The target is an ACT domain-containing protein from Chryseobacterium.

Target sequence: MKKEHKEYTITAYTEDCLGLISRINAIFSRRRISMVNFNMGPVETENIRKFVITIRETEESVQKITRQMEKQVDILEVHYHRNPYFTAIEHAS

Starting nanobody, numbered sequentially along the chain: QVQLVESGGGLVQAGGSLRLSCAASGFTFSTHLMYWYRQAPGKEREWVAAIMARINIAEYADSVKGRFTISRDNAKNTVYLQMNSLKPEDTAVYYCYVYDYGNYWGQGTQVTVSA

Computed backbone of the complex, before any changes:
Amino acid sequence: MKKEHKEYTITAYTEDCLGLISRINAIFSRRRISMVNFNMGPVETENIRKFVITIRETEESVQKITRQMEKQVDILEVHYHRNPYFTAIEHAS
Amino acid sequence: QVQLVESGGGLVQAGGSLRLSCAASGFTFSTHLMYWYRQAPGKEREWVAAIMARINIAEYADSVKGRFTISRDNAKNTVYLQMNSLKPEDTAVYYCYVYDYGNYWGQGTQVTVSA
Repeated sequence: MKKEHKEYTITAYTEDCLGLISRINAIFSRRRISMVNFNMGPVETENIRKFVITIRETEESVQKITRQMEKQVDILEVHYHRNPYFTAIEHAS
Repeated sequence: QVQLVESGGGLVQAGGSLRLSCAASGFTFSTHLMYWYRQAPGKEREWVAAIMARINIAEYADSVKGRFTISRDNAKNTVYLQMNSLKPEDTAVYYCYVYDYGNYWGQGTQVTVSA
């Protein structure tokens, strides 16, 4: 069965709290997923931080990650979308 | 069972406006993130906008920022997409989407923008 990796952007809105970056990173590292990009964006609303994370995975994997992120106490909301311009590289044959 | 029903599509001239609605049922609407996607002929479905449930924040694809506004009415279980300054490249079938123990899509509503 072929599993196609696509590039996804995960956006998480969080309360500003100590150790949050480490906890977010642990979700990805336990799954052995490398982040293509990790950005902490400007705070648009008082006491809210925006994290924008790019990964290359299957959609099934992204769904599991985002559901796990949603369970974190300080993460208010999480969404993802597929980046339309990228398809992950197939293995060399 | 989750149901999403889009409406409000139609034919409009470039520069015009349309307002789409998505009536939702079968889940707790007020606690769920709601999305709009679109699909033009021969292209992949693409994300357009999302509206948060717990915070008053909306997110938009770069191609629609400043022209489209997503909103929700929790009393009516309805999400809206106000589309202003429409361009021919906005022509697509527009879909409402929610995740609730599975992926659920509406049937779509056609938006056609003539030059």

All structures and binding effects described here were computed, and none was measured.

## Variant 1

Mutating the binder's alanine 53 to serine, glutamate 59 to phenylalanine and tyrosine 97 to arginine greatly weakened predicted binding. The starting design remained the incumbent, the best so far. Its Glu59, in CDR2, had hydrogen-bonded to target Tyr13, lain against target His79 and formed a salt bridge with target Lys50. Phenylalanine can make neither polar bond, a plausible cost, though the variant could not be placed reliably on the target.

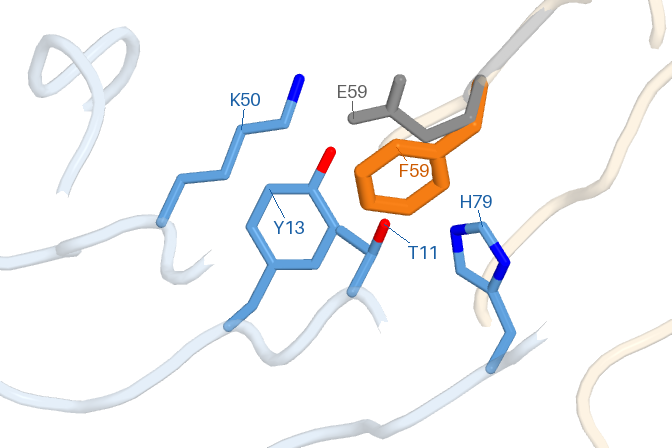
Glutamate 59 to phenylalanine near target Tyr13, Lys50 and His79, with the old side chain gray, the new one orange and target residues blue. Here and below, any dashes link polar atoms that lie close in one sampled model; only those that persist from model to model count as bonds in the text.

## Variant 2

Between the incumbent and a variant taking tyrosine 35 to histidine and isoleucine 57 to aspartate, the better predicted binder was the incumbent. Tyr35 in CDR1 had rested on target His79, and Ile57 in CDR2 on target Tyr13. No dependable complex emerged, but a smaller ring and a charged carboxylate may have covered these aromatic residues less well.

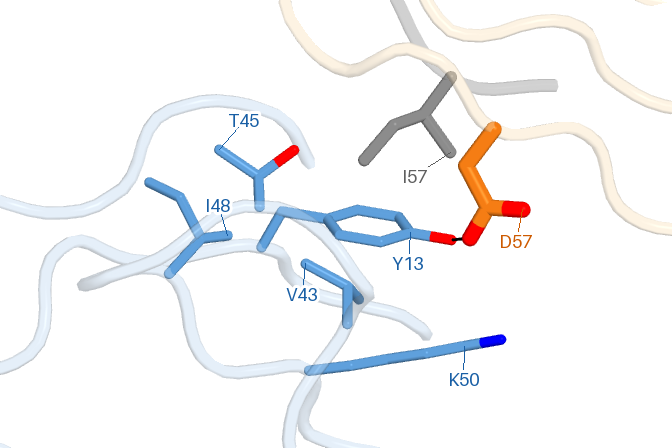
Isoleucine 57 to aspartate near target Tyr13, Val43 and Ile48.

## Variant 3

With leucine 33 changed to glutamate and alanine 53 to isoleucine, the nanobody was predicted to be a far inferior binder. Leu33 had touched target His79, while the Ala53 backbone bonded to target Glu77. The new pose was uncertain. Charge repulsion from Glu77, or crowding of that backbone bond by isoleucine, could have been responsible.

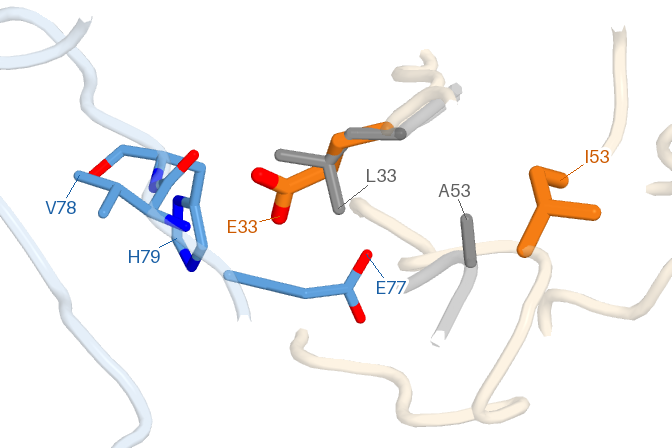
Leucine 33 to glutamate and alanine 53 to isoleucine near target Glu77, Val78 and His79.

## Variant 4

By the model's reckoning, the variant with methionine 52 to arginine and asparagine 103 to glutamine was much weaker than the incumbent. Met52 had lain across target Tyr13, Glu77 and His79, and Asn103 in CDR3 had hydrogen-bonded to target Gln63. Arginine may have been too long and polar for that confined spot, although no trustworthy structure showed this.

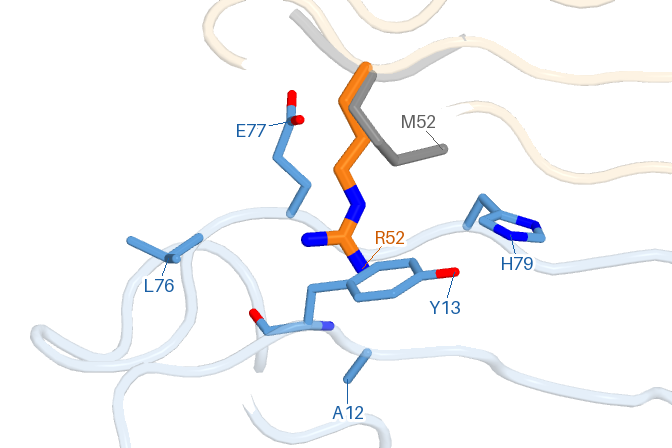
Methionine 52 to arginine near target Tyr13, Glu77 and His79.

## Variant 5

Changing arginine 54 to tyrosine, glutamate 59 to isoleucine and tyrosine 97 to phenylalanine rendered the binder far less potent in the prediction. Arg54 had hydrogen-bonded to target Glu77 and the backbone of target Leu76, while Tyr97 had no stable partner. The binding mode was unresolved, but losing both the arginine and the carboxylate at 59 probably cost CDR2 much of its polar grip.

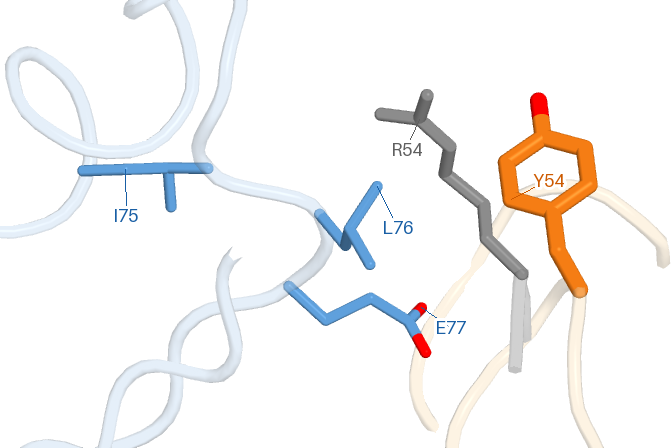
Arginine 54 to tyrosine near target Ile75, Leu76 and Glu77.

## Variant 6

Mutating leucine 33 to glutamine, isoleucine 55 to valine and asparagine 103 to arginine left predicted binding about the same, and the incumbent stayed. Gln33 traded target His79 for contact with target Glu77 and a hydrogen bond to the target Val78 backbone. Val55 kept target Tyr13, reached target Ile48 and Leu76, and bonded to Glu77 through its backbone. Arg103 exchanged the bond to target Gln63 for a salt bridge with the target's Glu59. Gains and losses apparently balanced.

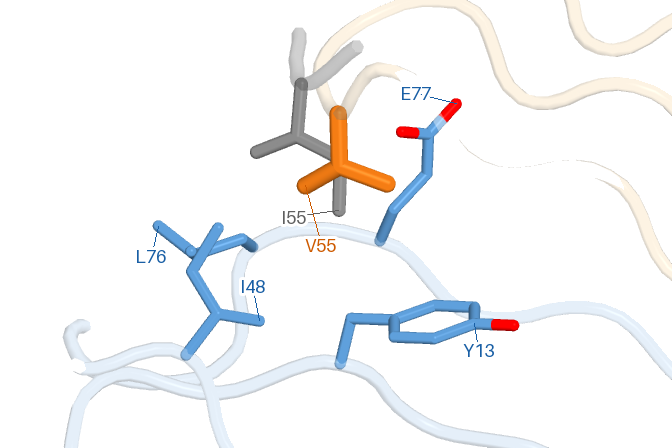
Isoleucine 55 to valine near target Tyr13, Ile48, Leu76 and Glu77.

## Variant 7

Set against a variant with leucine 33 to tyrosine and glutamate 59 to serine, the incumbent was by far the better predicted binder. The variant found no convincing pose. Serine is short and uncharged, so it could not replace the salt bridge to target Lys50, and tyrosine added bulk where leucine had met target His79.

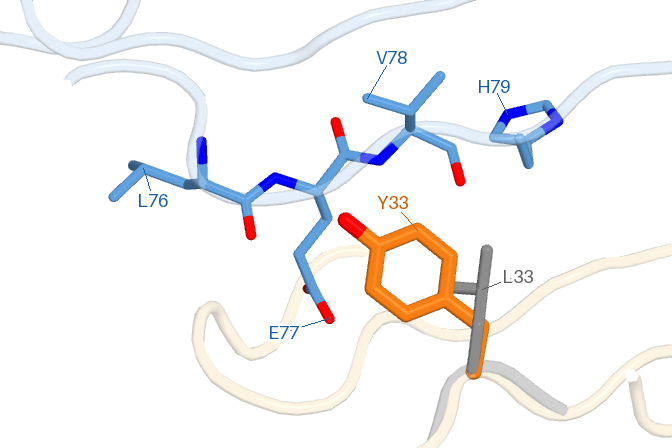
Leucine 33 to tyrosine near target Glu77, Val78 and His79.

## Variant 8

With histidine 32 changed to tyrosine, leucine 33 to proline and alanine 50 to threonine, the nanobody proved a superior binder in the model and became the incumbent. Position 32 made no lasting contact before or after. Pro33 sat against target Glu77 instead of His79, while Thr50 reached His79, which alanine had not. Binder Tyr97 and Tyr99 newly engaged target Tyr80, though Trp47 lost His79 and Arg54 stopped packing against target Leu76. A compact, rigid proline and a slightly larger residue at 50 may have seated the binder better along the target strand.

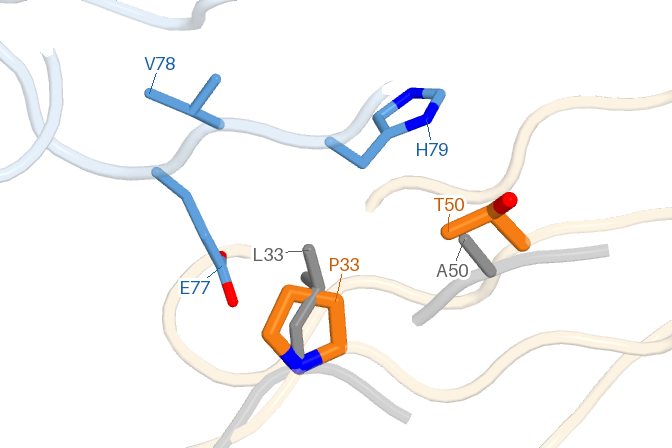
Leucine 33 to proline and alanine 50 to threonine near target Glu77, Val78 and His79.

## Variant 9

The model rated the variant with proline 33 to tyrosine, glutamate 59 to asparagine and tyrosine 99 to tryptophan a weaker binder than the incumbent. Tyr33 added hydrogen bonds to target Glu70 and the Val78 backbone. Trp99 spread over target Gln63, Thr66, Arg67 and Tyr80 but lost tyrosine's hydrogen bond to Thr66. Asn59 bonded to target Tyr13, Lys50 and His79 without a salt bridge. The broader contacts did not pay off, perhaps because neutral bonds could not replace the charge pair.

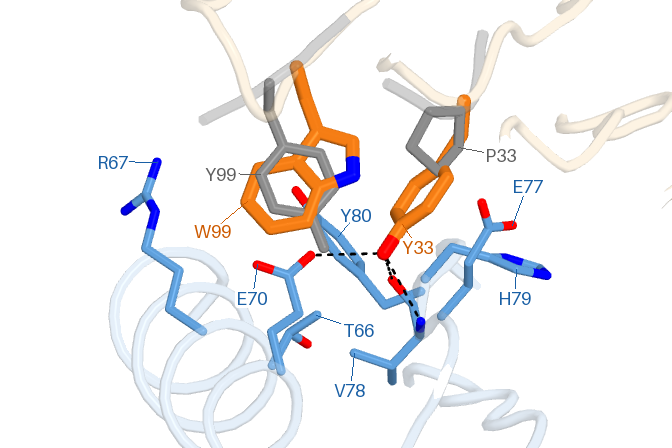
Tyrosine 99 to tryptophan and proline 33 to tyrosine near target Arg67, Glu70, Val78 and Tyr80.

## Variant 10

Changing threonine 50 to leucine, tyrosine 99 to methionine and tyrosine 101 to aspartate made the binder much less potent by prediction, with no well-defined complex. Thr50 had touched target His79, Tyr99 target Gln63, Thr66 and Tyr80, and Tyr101 target Arg67. Removing both CDR3 rings may have left the target helix poorly covered, and leucine may have crowded His79.

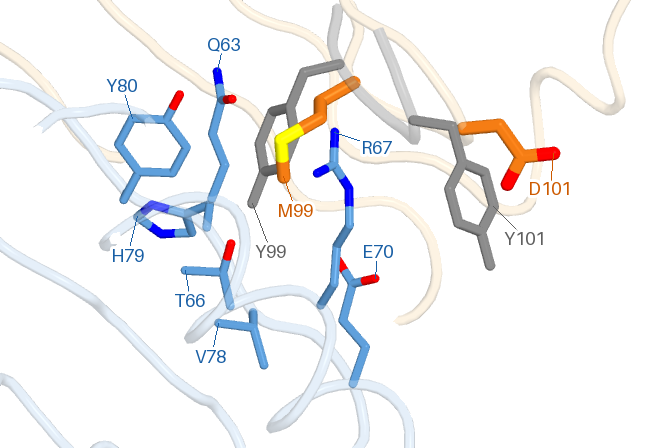
Tyrosine 99 to methionine and tyrosine 101 to aspartate near target Gln63, Thr66, Arg67 and Tyr80.

## Variant 11

Mutating methionine 52 to alanine, alanine 53 to glycine and tyrosine 99 to histidine strengthened predicted binding, and all three were carried forward. Ala52 only grazed target Tyr13 and Glu77, where methionine had pressed on both and on His79. Gly53 retained the backbone bond to Glu77. His99 kept target Tyr80 but gave up Gln63 and Thr66, and binder Tyr97 lost its bond to Tyr80. These lost contacts did not explain the gain, though smaller side chains may have eased the fit.

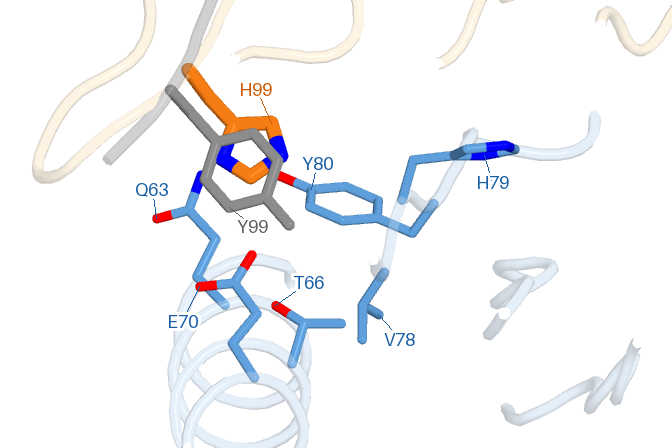
Tyrosine 99 to histidine near target Gln63, Thr66 and Tyr80.

## Variant 12

Of the incumbent and a variant with alanine 52 to isoleucine, glycine 53 to asparagine and glutamate 59 to arginine, the incumbent was expected to bind far better. The variant's placement was unreliable. Arginine would put a positive charge beside target Lys50, where glutamate had paired, and the other mutations added bulk near the backbone bond to target Glu77.

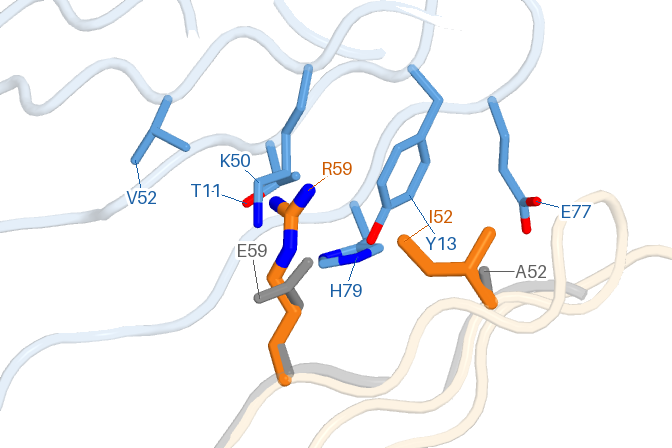
Glutamate 59 to arginine and alanine 52 to isoleucine near target Tyr13, Lys50, Glu77 and His79.

## Variant 13

With proline 33 changed to leucine and isoleucine 57 to methionine, the nanobody was a much poorer binder in the model and had no clear pose. Pro33 had been touching target Glu77 and His79, and Ile57 target Tyr13 and Glu44. Leucine had served at 33 in the starting design, so either the remodelled interface no longer suited it or the flexible methionine was costly.

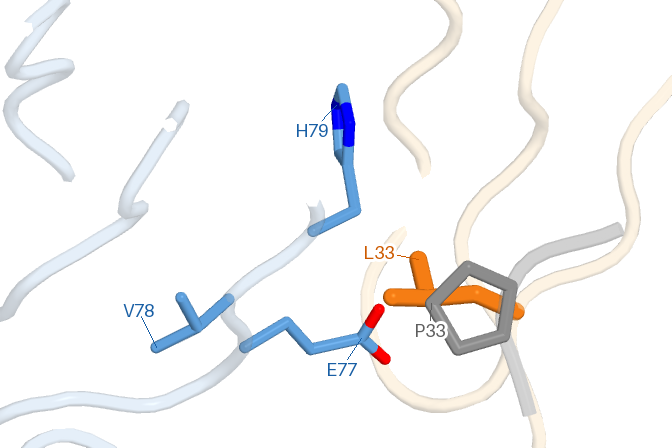
Proline 33 to leucine near target Glu77, Val78 and His79.

## Variant 14

The variant with tyrosine 35 to histidine, threonine 50 to arginine and alanine 52 to proline was computed to be far weaker than the incumbent. Tyr35 and Thr50 had both met target His79, and Tyr35 had also bonded to the target Tyr80 backbone. Histidine probably fell short of that bond, arginine may not have fitted, and proline could have distorted CDR2, but the structure was too uncertain to tell.

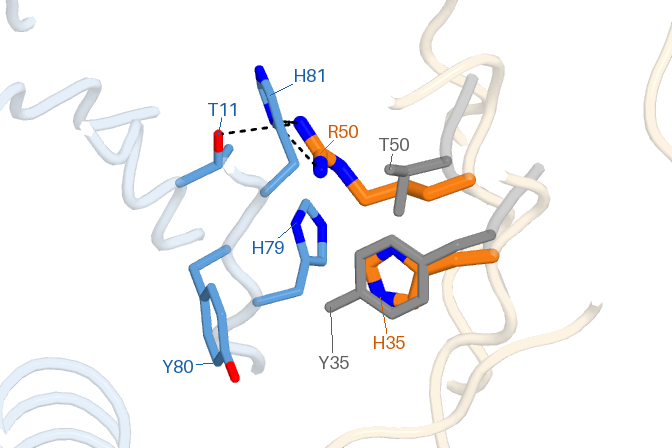
Threonine 50 to arginine and tyrosine 35 to histidine near target His79, Tyr80 and His81.

## Variant 15

Changing isoleucine 55 to leucine and tyrosine 97 to histidine rendered the binder more potent in the prediction, and this became the incumbent. Leu55 kept target Tyr13 and the backbone bond to target Glu77 but released target Ile48 and Leu76. His97 made no stable contact, where tyrosine had brushed the target's Glu59, Gln63 and Tyr80. The benefit was probably indirect: binder Tyr35 now packed against Tyr80, His99 bonded to its backbone, and binder Glu59 nestled against target Lys50.

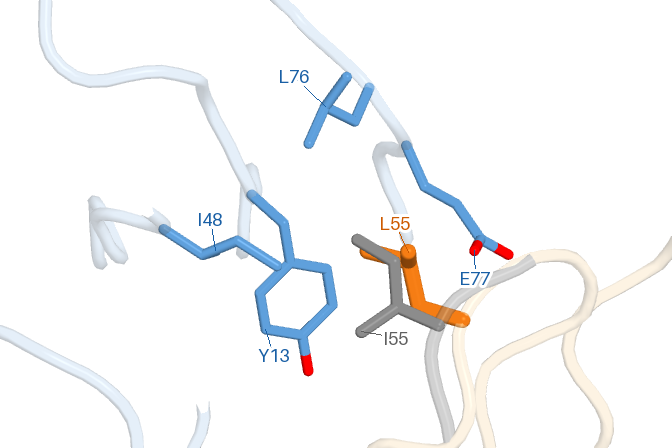
Isoleucine 55 to leucine near target Tyr13, Ile48, Leu76 and Glu77.

## Variant 16

Mutating proline 33 to isoleucine, glycine 53 to serine and aspartate 100 to asparagine sharply weakened predicted binding. Ile33 still met target His79, and Ser53 added a hydrogen bond to target Glu77. Asn100 removed a like-charge pairing with target Glu70 but lost the backbone bond to target Arg67. Binder Tyr35 also let go of target Tyr80, and framework Tyr37 of the target Arg82 backbone. Those losses seemingly outweighed the local gains.

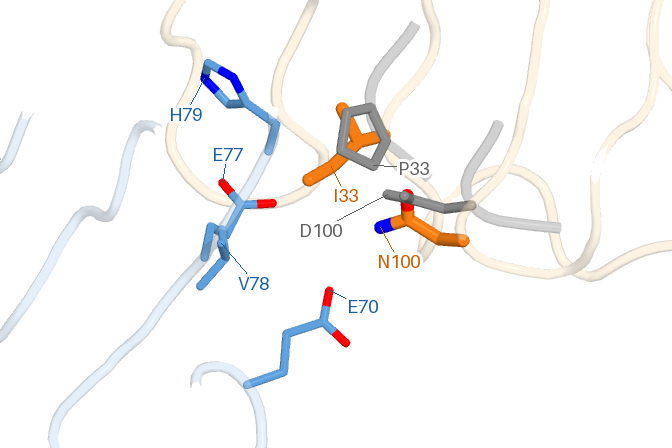
Proline 33 to isoleucine and aspartate 100 to asparagine near target Glu70, Val78 and His79.

## Variant 17

Between the incumbent and a variant with isoleucine 57 to leucine and asparagine 103 to glutamine, neither was clearly the better predicted binder, so the incumbent stayed. Leu57 lay against target Tyr13 as isoleucine had, consistent with their similar size and hydrophobicity. Gln103 hydrogen-bonded to the target's Glu59, which asparagine had only skimmed, and binder Glu59 picked up target Thr11, without evident net benefit.

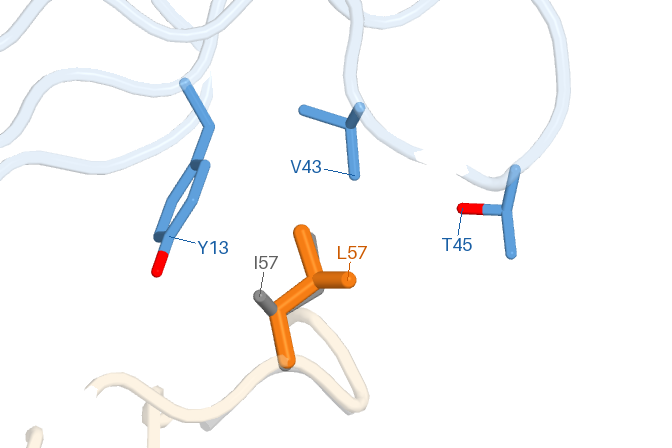
Isoleucine 57 to leucine near target Tyr13, Val43 and Thr45.

## Variant 18

With threonine 50 changed to alanine, alanine 52 to methionine and histidine 99 to tyrosine, the nanobody was predicted to be a far inferior binder. Ala50 scarcely reached target His79, while Met52 regained target Tyr13, Glu77 and His79. Tyr99 bonded to the backbone of target Gln63 instead of Tyr80. Binder Tyr35 lost packing against Tyr80, and framework Tyr37 and Glu44 lost bonds to the backbones of target Arg82 and Tyr85. Added contact around Glu77 apparently came at the expense of the strand's other end.

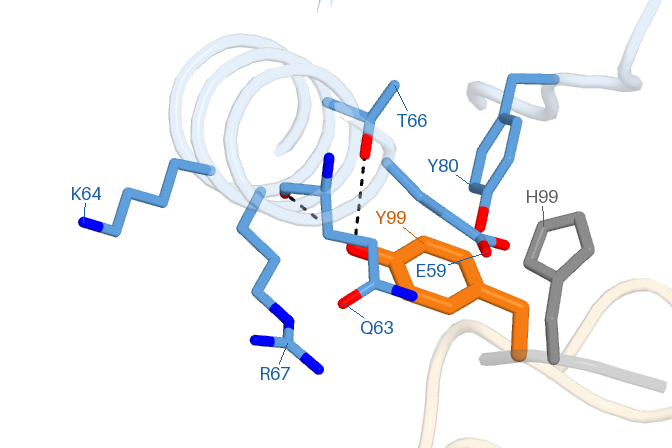
Histidine 99 to tyrosine near target Gln63, Thr66, Arg67 and Tyr80.

## The resulting design

Variant 15 was the best overall, with a confidently modelled interface and far better predicted binding than the start. It carried Tyr32, Pro33, Thr50, Ala52, Gly53, Leu55, His97 and His99. These arrived in groups, so none could be credited alone.

Final sequence: QVQLVESGGGLVQAGGSLRLSCAASGFTFSTYPMYWYRQAPGKEREWVATIAGRLNIAEYADSVKGRFTISRDNAKNTVYLQMNSLKPEDTAVYYCHVHDYGNYWGQGTQVTVSA

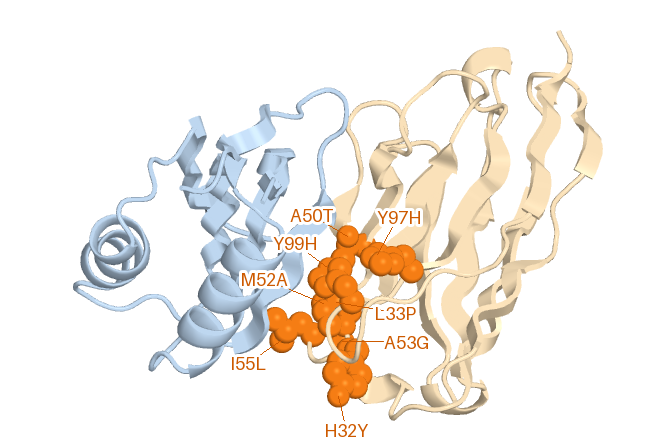
The final complex, with the target pale blue, the binder pale orange and side chains that differ from the start as orange spheres.

The predictions favored a binder that followed the target strand from Glu77 to Arg82 and reached the loop beyond. Binder residues 53 to 55 held Glu77 through backbone bonds, Tyr35 and His99 bonded to the Tyr80 backbone, and framework Tyr37 and Glu44 secured Arg82 and Tyr85.

Side-chain preferences ran to compact proline and threonine at 33 and 50 beside target His79, tiny residues at 52 and 53, and branched aliphatic residues at 55 and 57 against target Tyr13. Binder Glu59, paired with target Lys50 and Tyr13, looked worth keeping, as did Tyr35: every variant replacing either was predicted to bind worse, though always alongside other mutations. Position 103 appeared tolerant.

The predictions argued against bulk at 50, 52 and 53, charged replacements at 33 and 57, and gaining local contacts at the cost of the bonds to the target's backbone.